The target was phosphohistidine phosphatase SixA.

Target sequence: MRHAKSSWKYPDLSDHERPLKKRGRKASVKIAKELIRLEWIPNKLFSSDSARTKETWAKMNKYFKDIEVEYSRKFYHSKPKKIMKNIPDELNYETIMILGHNPGCADFLEHLCGEWHRMPTAATALLTIKDNSKSWKESGNWNLEELLLPRDL

Starting binder sequence: GDDDEDEARDRAGSLLSPEQKQQILAILDRADTGDPRRGVDEIKALTERYAAASPEPSAILYEIQFAVNDAIGDGVPNEDYRELLAFIRVRAEQ

Computed backbone of the complex, before any changes:
């Protein structure tokens, strides 16, 4: 997932500190409700520690229960290689979510499913693994089932 | 490791060099009377060149690059590009 739409109205804040816009807060809620409807609620979140990713998740998590969360600077504007390095090779979760920034999110989606897709703010890719005997980090080992866009919800 | 690299990025060269600052401000000054989208594209290209040329790019340089990358490709209205450029000016003037 890419974070929801953020505000530029506070130039005294760093990029790491920029909050969401009202539109971004609304889009976060729409995505959460769609994940519930599709039965794609994650068990584990790995997220950038920026204000806008934390706020995106905070708005979504009002509709979820018992989600394990890890925030780390290591996911802040990180490329696919750095994202994968900072998540374990062995995962004991049915569904994980990775919440970050572009271009890293779009590049990571391409790494996982083998095709590039544009990821606007709050875009959420739903993926299923092709071959469980291989690492989840292996290039092309995922099917893209759906790319949720807040404008379509 | 990556932890040391992240910590170094946050500490090392927090400010732009005088040349980097001057070049970024020159683009912003032209964008004030021109197309803000062209201004954002020029900032993107310039920050990519500076980051590629430096072994330890400043935290402000990365911040500007990240802000530009966050904005590009969203179909953002011209007013939002003006706000982004104003944000970049404040960050560059540090």
């Amino acid at each position: 997932m890419r974070h929801a739409k953020s505000s530029w109205k506070y130039p005294d804040l760093s990029d790491h500190e920029r909050p969401l816009k009202k539109r971004g807060r609304k889009a976060s809620v729409k995505i959460a409700k769609e994940l519930i409807r599709l039965e794609w609620i994650p068990n584990k979140l790995f997220s950038s520690d920026s204000a806008r990713t934390k706020e995106t998740w905070a708005k979504m998590n009002k509709y979820f229960k018992d989600i394990e969360v890890e925030y780390s600077r290591k996911f802040y504007h990180s490329k696919p290689k750095k994202i994968m390095k900072n998540i374990p090779d062995e995962l004991n979760y049915e569904t994980i979510m990775i919440l970050g920034h572009n271009p890293g999110c779009a590049d990571f989606l391409e790494h996982l499913c083998g095709e590039w897709h544009r990821m606007p703010t709050a875009a959420t890719a739903l993926l299923t693994i092709k071959d469980n005997s291989k690492s989840w980090k292996e290039s092309g080992n995922w099917n893209l089932e759906e790319l949720l866009l807040p404008r379509d919800l | 490791g990556d932890d040391d690299e992240d910590e170094a990025r946050d500490r090392a060269g927090s400010l732009l060099s005088p040349e980097q600052k001057q070049q970024i401000l020159a683009i912003l000054d032209r964008a004030d009377t021109g197309d803000p989208r062209r201004g954002v594209d020029e900032i993107k290209a310039l920050t990519e060149r500076y980051a590629a040329a430096s072994p330890e790019p400043s935290a402000i340089l990365y911040e500007i690059q990240f802000a530009v990358n966050d904005a590009i490709g969203d179909g953002v209205p011209n007013e939002d590009y003006r706000e982004l450029l104003a944000f970049i000016r404040v960050r560059a003037e540090q």

All structures and binding outcomes below were predicted computationally, and none was measured experimentally.

## Mutant 1: F87E

Binder Phe87, in helix 5, rested against target Trp8, Pro11, Ser14, Asp15 and Arg18. F87E was compared with the template (the best design so far, here the starting binder), and its predicted binding was far worse. The mutant could not be placed reliably on the target. Glutamate probably sacrificed the ring's packing and brought negative charge near target Asp15.

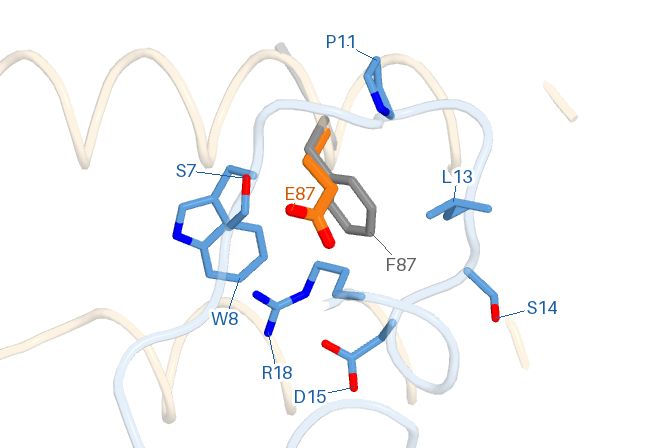
F87E laid onto the template's pose, with the old side chain gray, the new one orange and target residues, including Trp8, Pro11 and Asp15, blue. Here and below, any dashes link polar atoms that lie close in one sampled model; the text goes by what most predictions agree on, which may be fewer bonds.

## Mutant 2: D70Y

Binder Asp70, in helix 4, formed salt bridges with target Arg2 and Arg18 and hydrogen bonds with Arg2 and His3. With D70Y, the modelled grip loosened sharply. No dependable bound arrangement emerged, suggesting that a bulky, neutral ring could not replace a small carboxylate among these arginines.

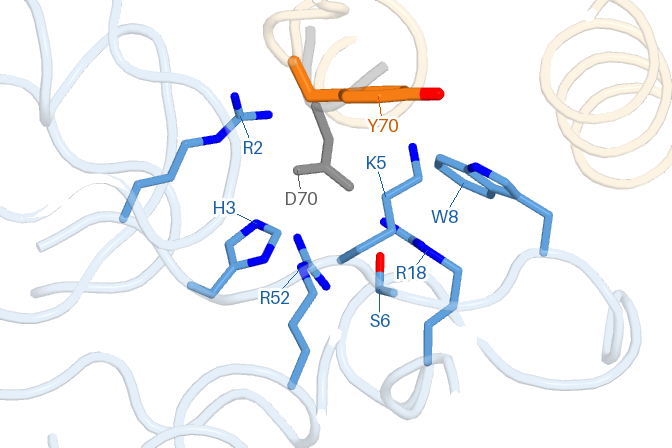
D70Y laid onto the template's pose, with target Arg2, His3 and Arg18.

## Mutant 3: R91D

Binder Arg91, in helix 5, only grazed the target loop from Pro11 to Ser14. Adding R91D was expected to weaken binding. Asp91 made no lasting contact, although binder Arg9 and Ala71 gained contacts elsewhere. Repulsion from target Asp12 may have contributed.

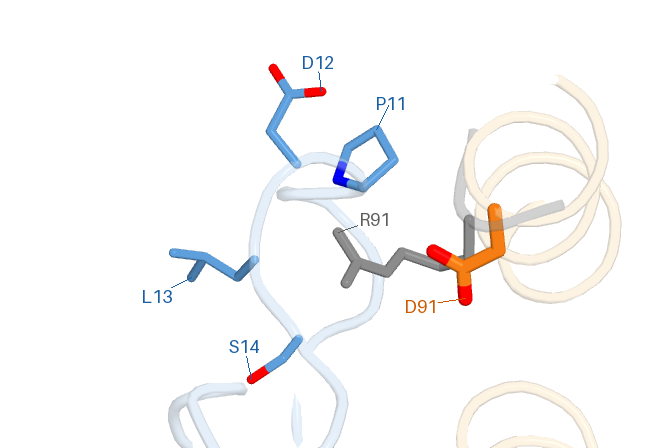
R91D with target Pro11, Asp12, Leu13 and Ser14.

## Mutant 4: F66Q

Binder Phe66, in helix 4, lay against target Tyr76 and His77. The computed binding of F66Q was worse than the template's. Gln66 touched only His77, and a polar amide was probably a poorer partner for this aromatic patch.

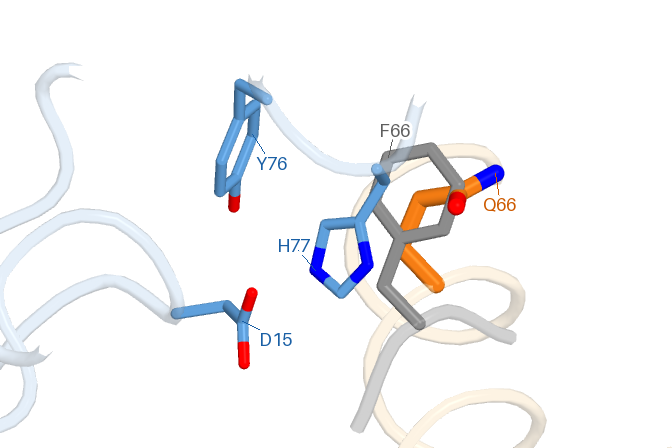
F66Q with target Asp15, Tyr76 and His77.

## Mutant 5: F87W

F87W enlarged the binder ring that met target Trp8, Pro11, Ser14, Asp15 and Arg18. The predicted grip tightened, and this mutant became the template. Trp87 kept all those contacts except Ser14 and added a hydrogen bond to the backbone of target Leu13. The indole likely suited this loop because it combines a broad packing surface with an NH donor that phenylalanine lacks.

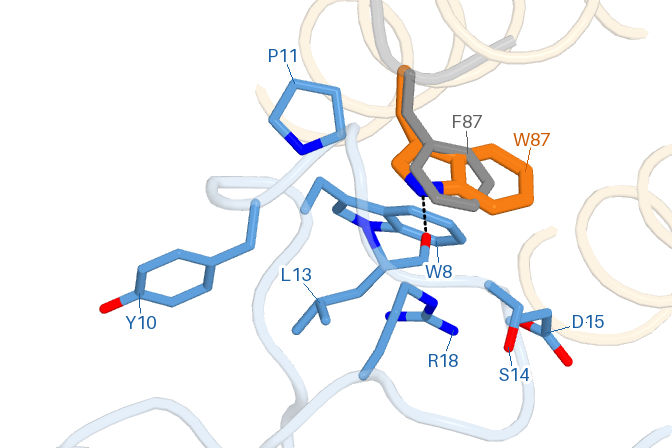
F87W with target Trp8, Pro11, Leu13, Asp15 and Arg18.

## Mutant 6: F66Y

F66Y added a hydroxyl to the binder ring beside target Tyr76 and His77. The mutation was expected to leave binding about the same and was not retained. Tyr66 contacted His77 alone, while binder Arg9 gained hydrogen bonds to the backbones of target Arg73 and Tyr76. The preserved ring apparently supplied enough packing, with no evident benefit from the hydroxyl.

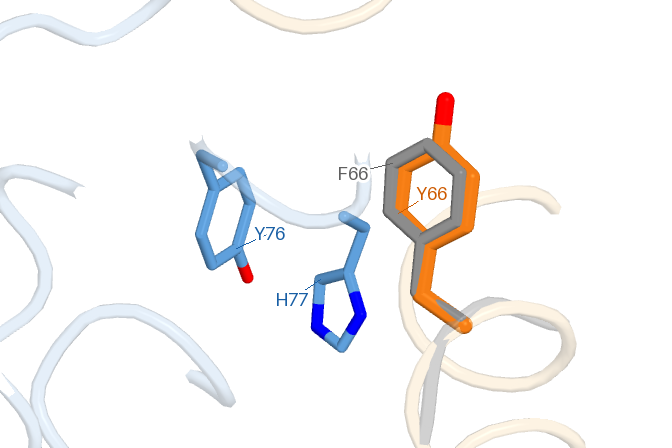
F66Y with target Tyr76 and His77.

## Mutant 7: R91Y

In the template, binder Arg91 now leaned on target Ser14. R91Y was predicted to bind far worse. Tyr91 still touched Ser14, but binder Glu63 lost its packing against target Ser14 and Asp15 and sat close to the latter's negative charge. This disturbance may have outweighed contacts gained elsewhere, and the arginine's positive charge may have helped offset the nearby acids.

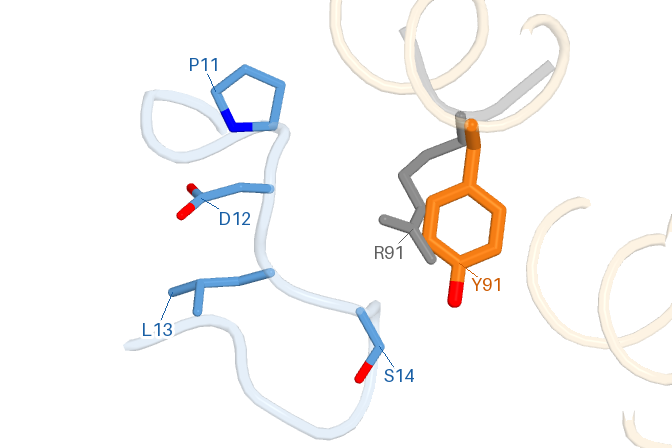
R91Y with the target loop from Pro11 to Ser14.

## Mutant 8: D6Y

Binder Asp6, in helix 1, formed a salt bridge with target Lys82. With D6Y, the modelled grip neither tightened nor loosened appreciably, and the template was kept. Tyr6 lay against target Arg73, while binder Asp2 and Asp3 gained salt bridges to target Lys79 and Lys85, respectively. These may have compensated for the lost pair and for binder Arg9 approaching the similarly charged target Arg73.

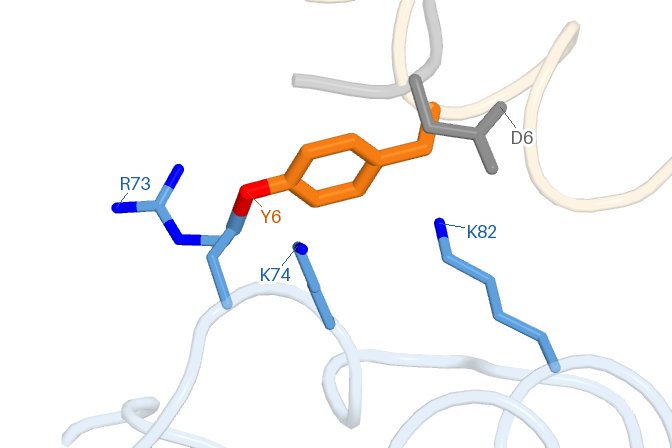
D6Y with target Arg73, Lys74 and Lys82.

## Mutant 9: E63R

Binder Glu63, in helix 4, packed against target Ser14 and Asp15 and hydrogen-bonded to the Asp15 backbone. Adding E63R was expected to make binding much weaker. Arg63 had no stable partner on the target, and binder Trp87 lost contact with target Arg18. Glutamate probably anchored the loop by accepting a hydrogen bond, which an arginine side chain cannot do. New contacts from binder Glu5 and Arg91 apparently did not compensate.

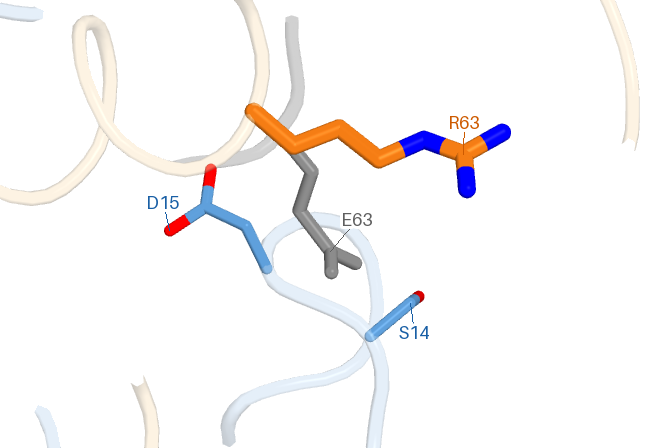
E63R with target Ser14 and Asp15.

## Mutant 10: D70H

In the template, binder Asp70 paired with target Arg2 and Arg52, hydrogen-bonded to Arg2, His3 and Asn102, and nestled against His77, His101 and Asn102. The computed binding of D70H was far worse. The mutant had no reliable position on the target, plausibly because histidine is larger and lacks the negative charge that matched this crowded, basic site.

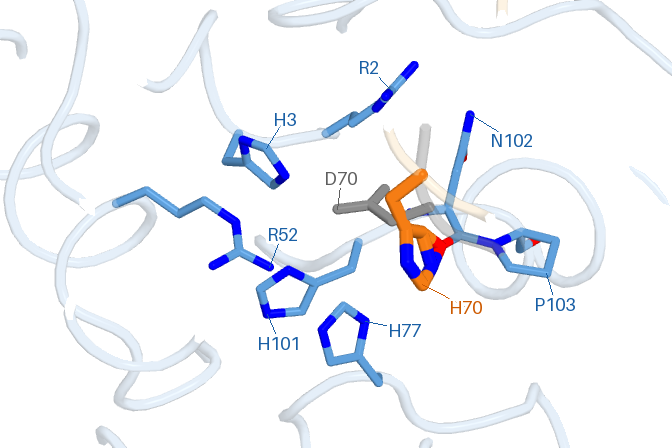
D70H laid onto the template's pose, with target Arg2, His3, Arg52 and Asn102.

## Mutant 11: F66L

F66L replaced the binder ring facing target Tyr76 and His77 with an aliphatic side chain. The predicted grip was essentially unchanged, and the mutation was not carried forward. Leu66 contacted His77, and binder Asp3 gained a salt bridge to target Lys85. Glutamine had kept the same His77 contact yet fared worse, on the earlier template, so hydrophobic character seemed to matter here more than aromaticity.

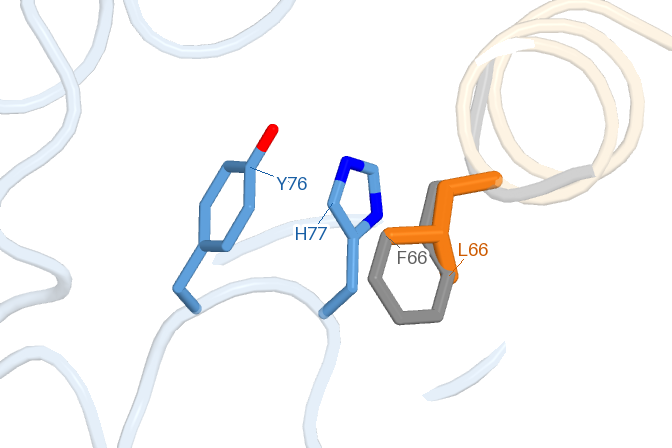
F66L with target Tyr76 and His77.

## Mutant 12: D70Y with Trp87

D70Y was repeated on the template carrying F87W, removing the binder carboxylate held by target Arg2, His3 and Arg52. Binding was expected to be much weaker. Again the complex could not be modelled with confidence, suggesting that binder Trp87 could not make up for losing the small acidic anchor.

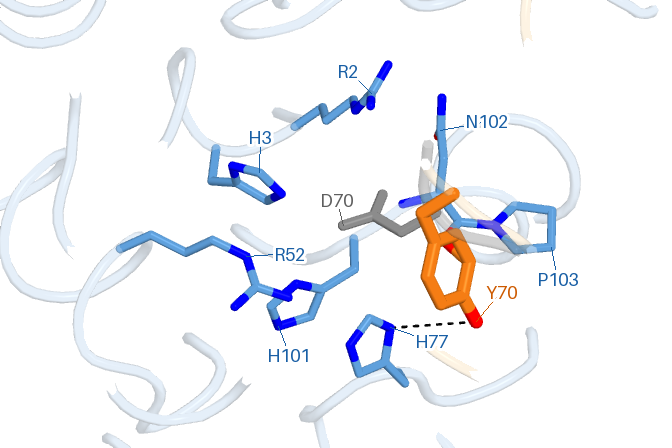
D70Y laid onto the template's pose, with target Arg2, His3, Arg52 and His101.

## Mutant 13: A67G

Binder Ala67, in helix 4, touched target Trp8. The predicted binding of A67G was about equivalent to that of the template, which was retained. Gly67 only brushed target Trp8 and Asp15, but binder Ala71 now met Trp8, and binder Arg9 and Asn69 also gained contacts. The methyl group apparently contributed little that could not be replaced.

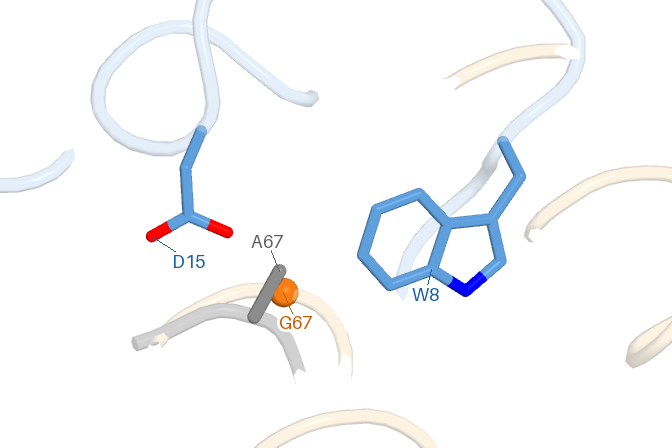
A67G with target Trp8 and Asp15.

## Mutant 14: R91F

R91F placed a nonpolar ring where binder Arg91 met target Ser14. The modelled grip loosened. Phe91 made only a glancing contact with target Leu13. Every replacement tried here removed a positive charge near target Asp12 and Asp15, a possible common cause, although the contacts did not fully explain why tyrosine cost the most.

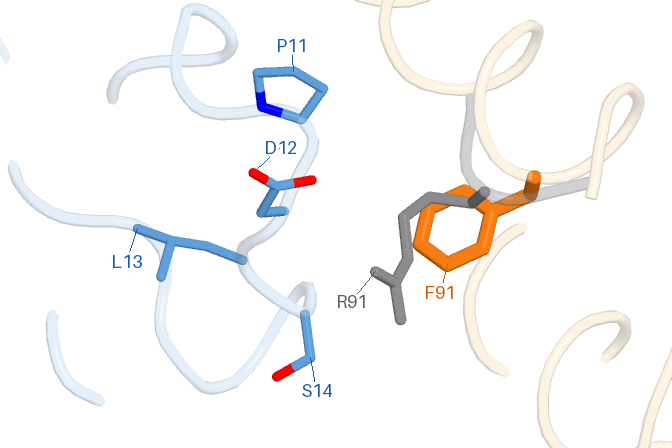
R91F with target Pro11, Asp12, Leu13 and Ser14.

## Mutant 15: A67N

A67N introduced an amide where binder Ala67 rested on target Trp8. The mutation was expected to tighten binding and was kept. Asn67 preserved the packing and hydrogen-bonded to target Trp8, Asp15 and Arg18, probably because a short amide can both donate and accept. Binder Asp2 and Asp3 also gained salt bridges to target Lys79 and Lys81. These gains apparently outweighed the loss of hydrogen bonds from binder Asp70 to target Arg2 and His3, and of packing between binder Glu63 and target Ser14.

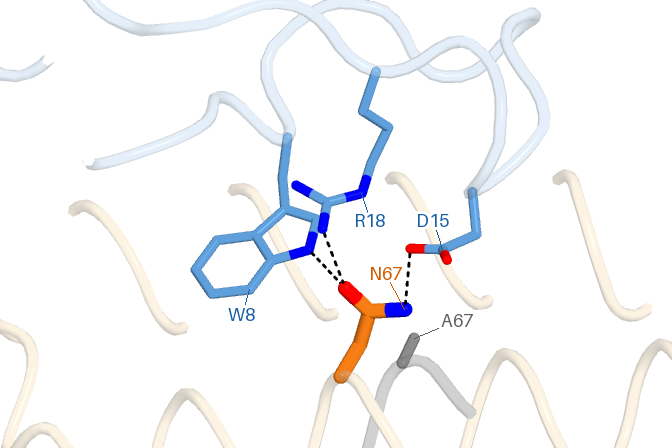
A67N with target Trp8, Asp15 and Arg18.

## Final design and target preferences

The best design carried F87W and A67N. It was predicted to bind far better than the starting binder, with a confidently modelled interface.

Final binder sequence: GDDDEDEARDRAGSLLSPEQKQQILAILDRADTGDPRRGVDEIKALTERYAAASPEPSAILYEIQFNVNDAIGDGVPNEDYRELLAWIRVRAEQ

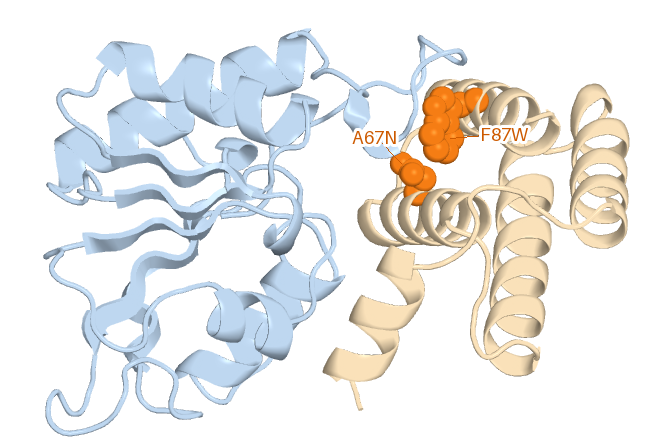
The final complex, with the target pale blue, the binder pale orange and the A67N and F87W side chains as orange spheres.

The predictions favored an interface carried by binder helices 4 and 5. Position 70 called for aspartate facing target Arg2, and position 87 for a large aromatic, preferably tryptophan, against target Trp8 and Pro11 and within reach of the Leu13 backbone. Binder position 67 did best with asparagine linking target Trp8, Asp15 and Arg18. Binder Glu63 and Arg91 were preferred beside target Asp15 and Ser14, while position 66 accepted phenylalanine, tyrosine or leucine against target His77. Acidic residues in helix 1 paired with target lysines, although binder Asp6 was replaceable.

The predictions disfavored rings at binder positions 70 and 91, acids at 87 and 91, charge reversal at 63 and a polar amide at 66.